A serine at the end of a helix drew a cluster of hydrogen bonds from the starting nanobody (VHH) to its target, a DUF541 domain-containing protein from Xanthomonadaceae. All structures and binding outcomes here were predicted by computation, with no experiment behind them.

Target sequence: MTRALGRGCAALLLALCAPWATAQVNALPSLPHLLVKGDATRDVVPDRFTVSITLSALDMQPEVARERVQANLGALLTALKSGGAIAESIDASTFSVQPEHRYESQKRVYQGIRATRQLQVTFPDAEATRAFLAGLPAGEDVQLAGIEPTFSGEAALRGELKAEAMRQTRETAALLARSYGARLGSLYSVSDVAPSFTYGVQAGHWPSSRGRGVPPPPEGPAVIFDAPDAMDSIQVTGSRITPESLAVGTVTIAEHLYAIFLLAD

Starting nanobody: QVQLQESGGGLVQPGGSLRLSCAASGSISSIFVMGWYRQVPGKERELVATILRSGYENFADSARGRFTISRGNAKNTVYLQMNNLKPEDTAVYYCWSFSFGSSIVSTWGQGTQVTVSS

The two are predicted to dock like this:
Amino acid sequence: MTRALGRGCAALLLALCAPWATAQVNALPSLPHLLVKGDATRDVVPDRFTVSITLSALDMQPEVARERVQANLGALLTALKSGGAIAESIDASTFSVQPEHRYESQKRVYQGIRATRQLQVTFPDAEATRAFLAGLPAGEDVQLAGIEPTFSGEAALRGELKAEAMRQTRETAALLARSYGARLGSLYSVSDVAPSFTYGVQAGHWPSSRGRGVPPPPEGPAVIFDAPDAMDSIQVTGSRITPESLAVGTVTIAEHLYAIFLLAD
Amino acid sequence: QVQLQESGGGLVQPGGSLRLSCAASGSISSIFVMGWYRQVPGKERELVATILRSGYENFADSARGRFTISRGNAKNTVYLQMNNLKPEDTAVYYCWSFSFGSSIVSTWGQGTQVTVSS
């Protein structure tokens, strides 16, 4: 009874050429289907290094604190450009002003107003990055907040990896359909986020049966698959990013896709 | 404070060479970057070449391959060797330094004129 409706409805839906993007991304279809995953990765040598720097100044007068941060920013921008930083990459838009207190002899003592500006800048190679950071003082006014290695061709590479991941989903779905004596139908959905759904079975666990004859519908809220299979971000595995370690290792760029294909008879 | 004294500018024919010198004095122990900027009247100063304490060199595209930068004794003197000079290299050349001390300090020299014309 359920299969007769599934075959007819699936064929009609394909004939209407409706875009599948309007269906719920995380909902399983009621028709026979396959859920498949595509994974594509590439290890690349980073060619861009984004450095985060915090500028701050403390003064009893907010205007003085702000003026010191602005003066230090101006001088630092010139030094960054002179050190080979990519001028277009400089972003100093984040700014805050907050009161500061310190505890002295069991009392909270007002210290003044701290002006803080976050600066991000990108260097075109590890040598330029290392050379600049080696001279950066340890102090309150200018602090290194972090270094992130990246790849300038990342957008294009992600496009290539996504196409590869898509190809993998189609190939895997076709193989599975053939192996179980079915034919591959149309794409139902595709997402770069793992579908969130509850199966009655996971590794080593079976749902309890009740005597009602109809299993409860899957619930949306509480069970999330918590083992991510792919990373969309750059990974630096097994190393701490320091000025001395910038020339070591590669970064992994990964794309993953989840596709649901309908089955045909 | 850091003081910068430039020398070596002048008039030269196209294809010629000049060597600029900049000596730093005063509170020089924390100089991080020294180098050269240039300014054509009516325009902003632009980078020519710099050298970091580490020895890392940075050049503007217009200078790369034609100019070299070096640091002298005790790292308080910087030289700019300019070869194969072109009329578009005509500008006032300023020595510049940047220091991380108790505060961030940058200093400009007074400038030296370089003129490339026949």

With each chain numbered sequentially, that serine was target S82, and its partners were binder Y37, T50 and N58. The binder's CDR3 lay along the same helix, from N72 to S82, and reached the loop at L136 and P137. CDR1 and CDR2 met a second target helix, from E127 to G135.

## Variant 1: S102R+S103P

S102R+S103P likely favored complex formation and became the running best. In CDR3, S102 had only grazed target D141, whereas the longer, positive arginine formed a salt bridge with it. Position 103 went from no steady contact to a light touch on target N72, while binder N58 lost its packing against S82. Charge pairing and a loop stiffened by proline were both plausible causes, but neither substitution was tested alone.

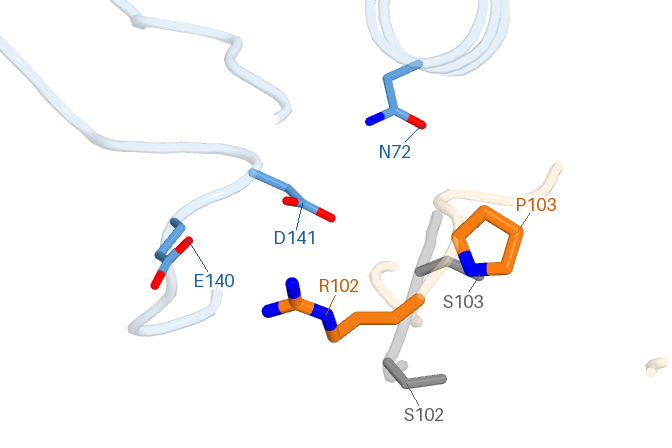
S102R+S103P, with old side chains in gray, new ones in orange, and target N72, E140 and D141 in blue. In every panel, a dashed line is a polar contact in that particular model; some don't hold up in repeat predictions, and the text doesn't count them.

## Variant 2: I104L

Under I104L, the predicted interaction was favored, and the substitution was carried forward. Leucine kept this CDR3 position against target N72 and V142, gave up A75, and added a hydrogen bond from its backbone to N72. Binder R102 settled against D141, although N58 lost its bond to the K81 backbone and F100 left L76. Moving the side-chain branch outward may have let the main chain sit more comfortably.

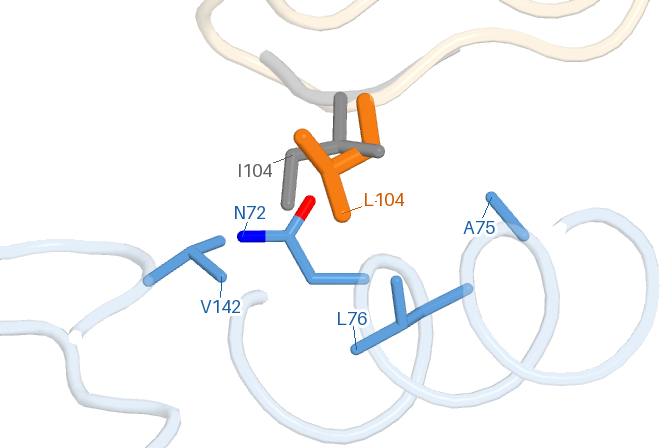
I104L with target N72, A75, L76 and V142.

## Variant 3: F98E

Introducing F98E gave far looser predicted binding, so the running best stood. The CDR3 phenylalanine had covered target A75 and A79, and with glutamate the nanobody could not be placed reliably. Alanines one helical turn apart make a flat, nonpolar surface, which probably offered a carboxylate nothing in return for shedding its water.

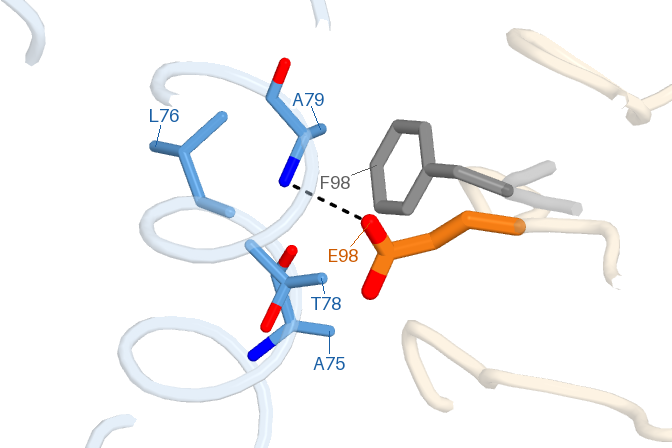
F98E with target A75, L76, T78 and A79.

## Variant 4: Y56F+F98H

With Y56F+F98H installed, the nanobody was predicted to be a far inferior binder, and the pair was dropped. Y56 in CDR2 had rested on target E127, A128 and A131, and F98 on A75 and A79, but no dependable complex emerged afterward. The smaller, more polar histidine may have suited the alanines poorly, though this variant alone could not separate that from the loss of the tyrosine hydroxyl.

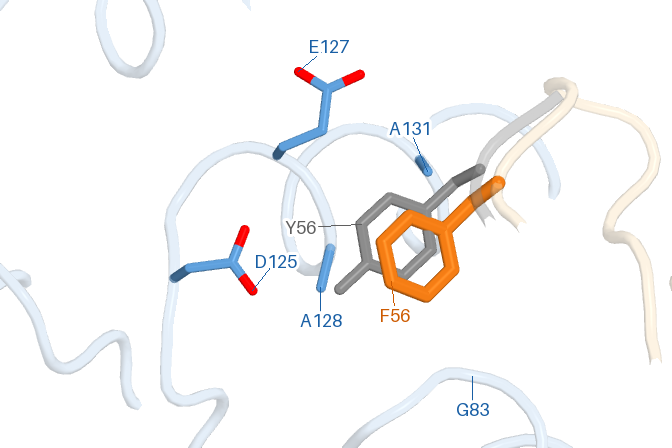
Y56F with target D125, E127, A128 and A131.

## Variant 5: W96I+F100L

W96I+F100L weakened modelled binding and was not kept. W96 had spanned target T78, A79 and S82, while isoleucine only brushed T78. Leucine at 100 retained G135 and P137 but lost F132 and L136, and binder R102 lost its salt bridge and packing with D141. The smaller side chains apparently could not cover what the CDR3 rings had, although each one's share of the loss was unknown.

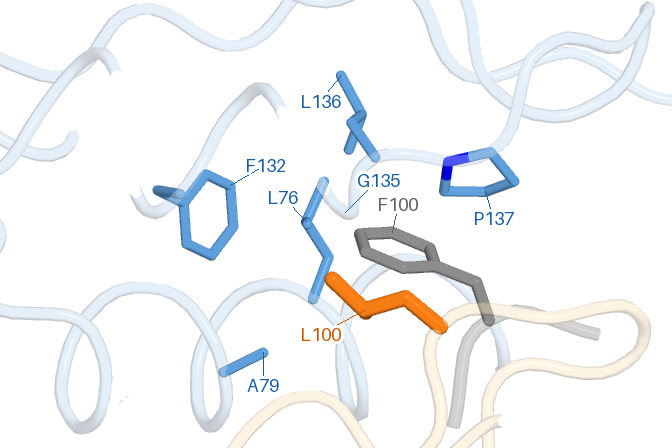
F100L with target F132, G135, L136 and P137.

## Variant 6: Y56K

Y56K likely disfavored complex formation, by a wide margin, and was discarded. Tyrosine had lain across target E127, A128 and A131, whereas lysine left no trustworthy arrangement to inspect. The nearby acidic E127 was evidently not enough to make a positive charge welcome. Partly burying that charge may have been costly, but no contacts were available to confirm it.

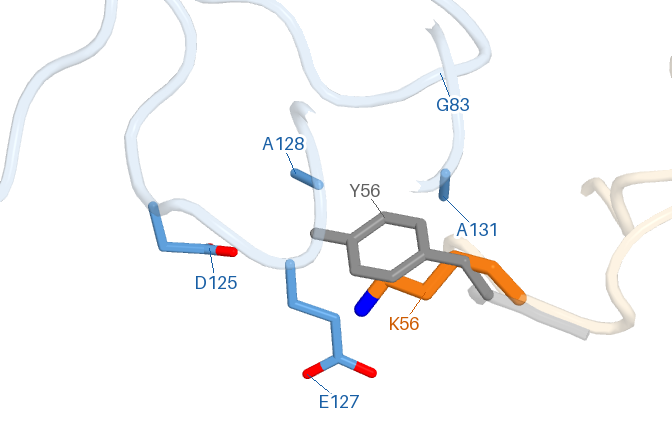
Y56K with target D125, E127, A128 and A131.

## Variant 7: F98I+P103D

Under F98I+P103D, the computed interaction was disfavored, leaving the running best in place. Isoleucine held target A75 but no longer reached A79. Where proline had skimmed N72, aspartate packed and hydrogen-bonded there and formed a salt bridge with target R68, but it also approached the like-charged D141.

Elsewhere, binder F32 gained A79 and S54 engaged A131, while W96, F100 and R102 lost packing on A79, G135 and D141, respectively. Thinner nonpolar coverage, charge repulsion or both may have outweighed the new bonds.

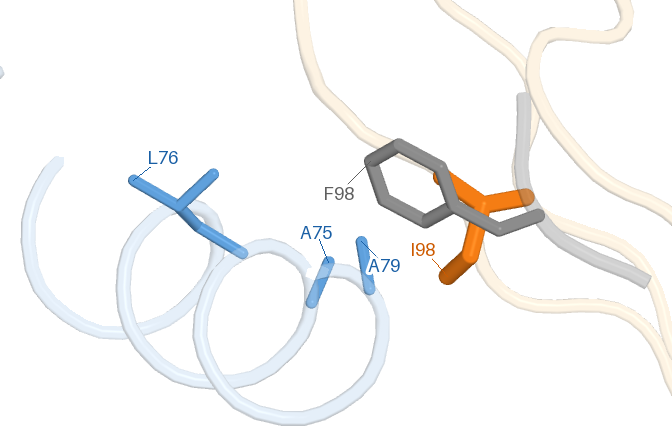
F98I with target A75, L76 and A79.

## Variant 8: S106I

Introducing S106I led to looser predicted binding, and serine stayed. This CDR3 position had made only glancing contact with target A75, whereas isoleucine pressed against A75 and T78. The contacts did not explain the decline, a reminder that touching more of the target need not help.

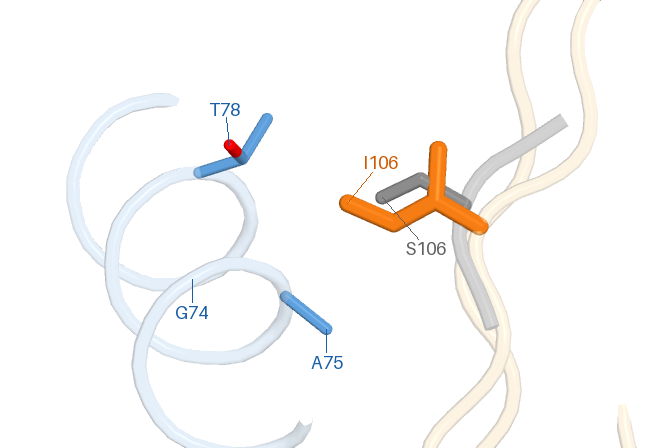
S106I with target G74, A75 and T78.

## Variant 9: V33I

With V33I installed, the nanobody was predicted to be a superior binder and became the running best. Valine in CDR1 had scarcely reached target S82. Isoleucine, one carbon larger, nestled against A79 on one helix and F132 on the other. It probably filled a nonpolar gap between them, and it cost no contacts elsewhere.

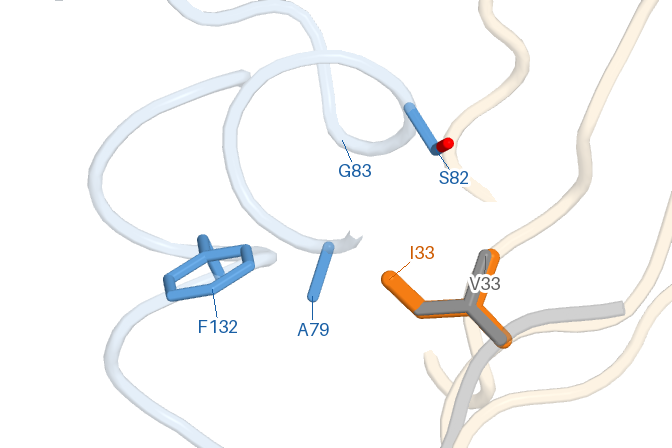
V33I with target A79, S82, G83 and F132.

## Variant 10: S106N

S106N left modelled binding essentially unchanged and was not adopted. Asparagine replaced serine's light touch on target A75 with packing against A75 and T78. Isoleucine had met the same residues and fared worse, which suggested that this spot accepted a polar side chain more readily than a nonpolar one branched near the backbone.

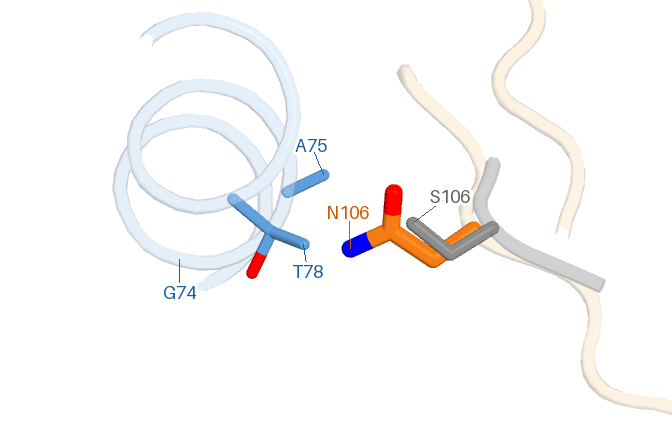
S106N with target G74, A75 and T78.

## Variant 11: V105T

V105T likely left complex formation unaffected, and valine remained. It had made no lasting target contact, and the similarly shaped threonine merely grazed A75. This CDR3 position seemed too peripheral for an added hydroxyl to matter.

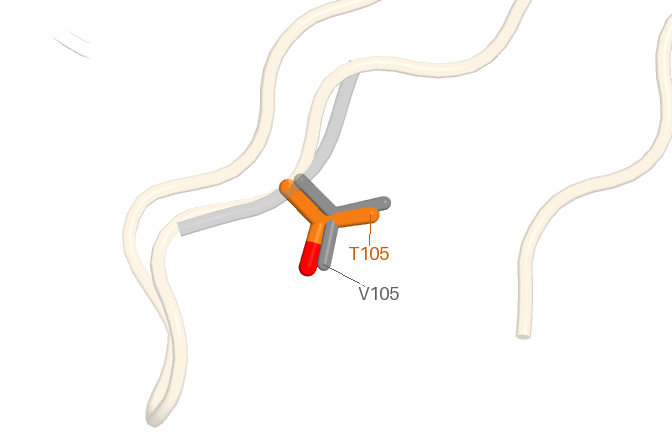
V105T, with no target residue close enough to be drawn.

## Variant 12: Y56F

Under Y56F alone, the predicted interaction was about the same, so the running best kept tyrosine. Phenylalanine covered the same target residues, E127, A128 and A131, making the hydroxyl look dispensable. That pointed to F98H as the likelier cause of the large loss in variant 4, although an effect of the combination remained possible.

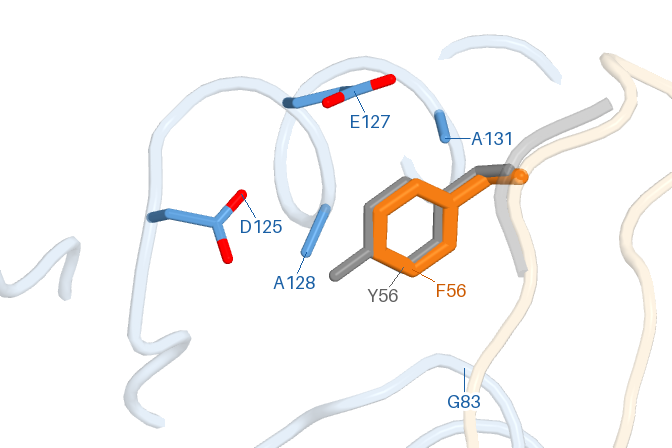
Y56F with target D125, E127, A128 and A131.

## Variant 13: L52Y+S106N

When L52Y+S106N was introduced, computed binding held roughly steady, and neither was retained. In CDR2, tyrosine preserved leucine's contacts with target A131 and F132 and added packing and a hydrogen bond at the G83 backbone. N106 bonded to the backbone of A75, which serine had only brushed, and leaned on T78.

Binder Y56 also gained a hydrogen bond to D125, N58 reached G83 and F98 reached L76, but I33 lost A79. The new polar bonds may have done little more than replace bonds to water.

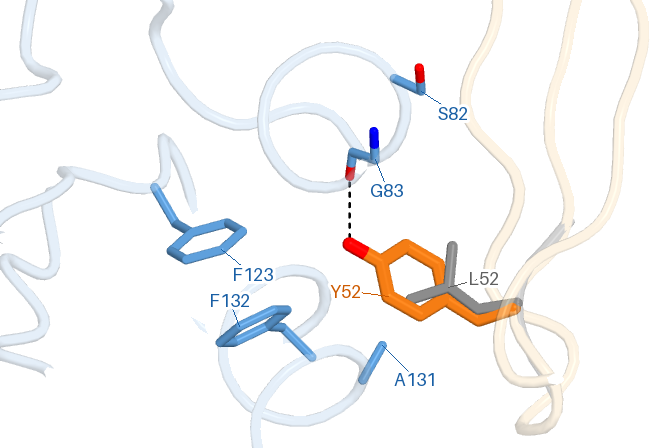
L52Y with target G83, A131 and F132.

## Variant 14: Y56N

With Y56N installed, the nanobody was predicted to be a roughly equivalent binder, and the running best stood. Asparagine held target A131 but gave up E127 and A128, while binder L52 slipped off F132. A ring at 56 therefore appeared optional, and lysine's problem was more likely its charge or length than the missing aromatic surface.

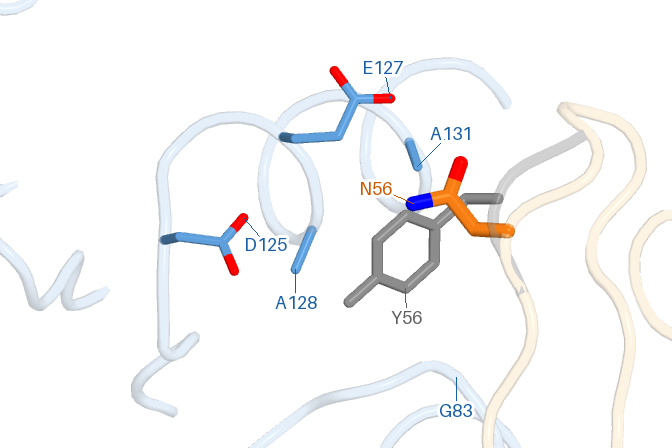
Y56N with target E127, A128 and A131.

## Variant 15: T50Q

T50Q sharply weakened predicted binding and was rejected. The CDR2 threonine had sat against target S82 and hydrogen-bonded to its backbone, and with glutamine no convincing binding mode was found. Glutamine can also form hydrogen bonds, so its greater length was the likelier trouble in these close quarters.

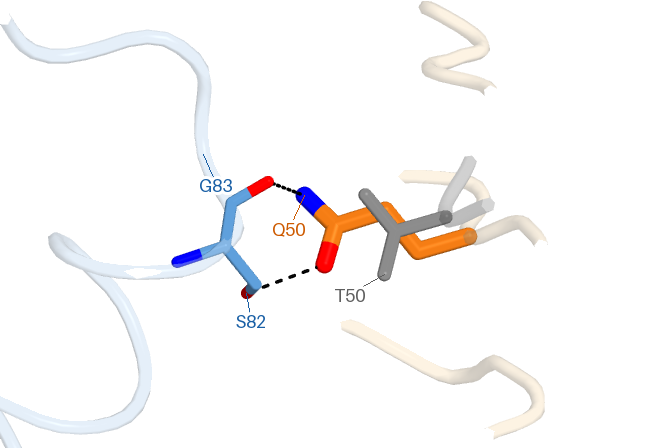
T50Q with target S82 and G83.

## Variant 16: F32W

F32W likely made little difference to complex formation and was not carried forward. The CDR1 phenylalanine had rested on target F132 and G135. Tryptophan instead lay against A134 and G135 and hydrogen-bonded to the backbone of A131 and F132, apparently an even trade.

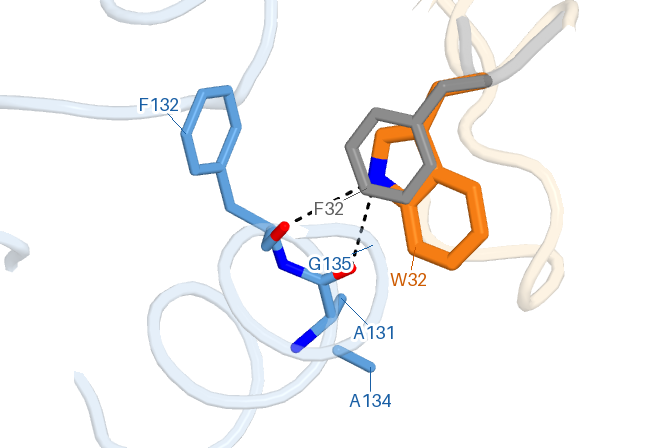
F32W with target A131, F132, A134 and G135.

## What the predictions favored

The overall best design carried V33I+S102R+S103P+I104L. Its interface was modelled with confidence, and its predicted binding was far better than that of the start.

Final nanobody: QVQLQESGGGLVQPGGSLRLSCAASGSISSIFIMGWYRQVPGKERELVATILRSGYENFADSARGRFTISRGNAKNTVYLQMNNLKPEDTAVYYCWSFSFGRPLVSTWGQGTQVTVSS

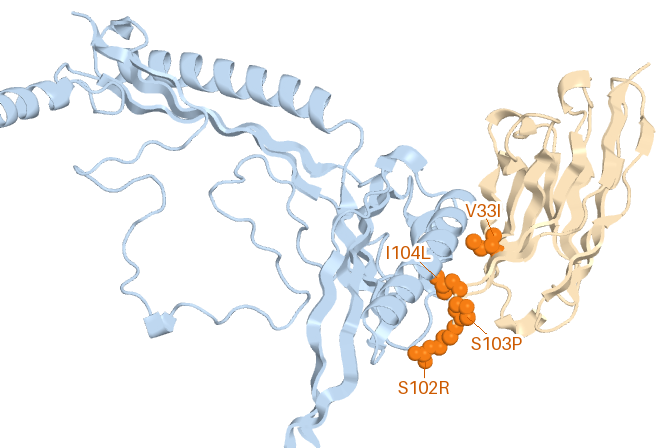
The final complex, with the target in pale blue, the binder in pale orange, and side chains that differ from the start as orange spheres.

The predictions favored broad nonpolar coverage of the target's two helices. Binder W96 and F98 supplied aromatic surfaces over A75, T78 and A79, F100 covered F132 and G135 to P137, and I33 bridged A79 and F132. Around target S82, they favored a compact polar residue at binder position 50, alongside the hydrogen-bonding Y37 and N58. In CDR3, they preferred leucine at 104 against N72 and V142, and R102 together with P103, which put a positive charge opposite D141.

Binder positions 32, 52, 56, 105 and 106 accepted some substitutions without predicted gain. The changes to avoid were glutamate and probably histidine at 98, glutamine at 50, lysine at 56, isoleucine at 106, and the paired substitutions that traded CDR3 rings for smaller aliphatic side chains. Extra hydrogen bonds or contacts alone did not reliably improve predicted binding to this target.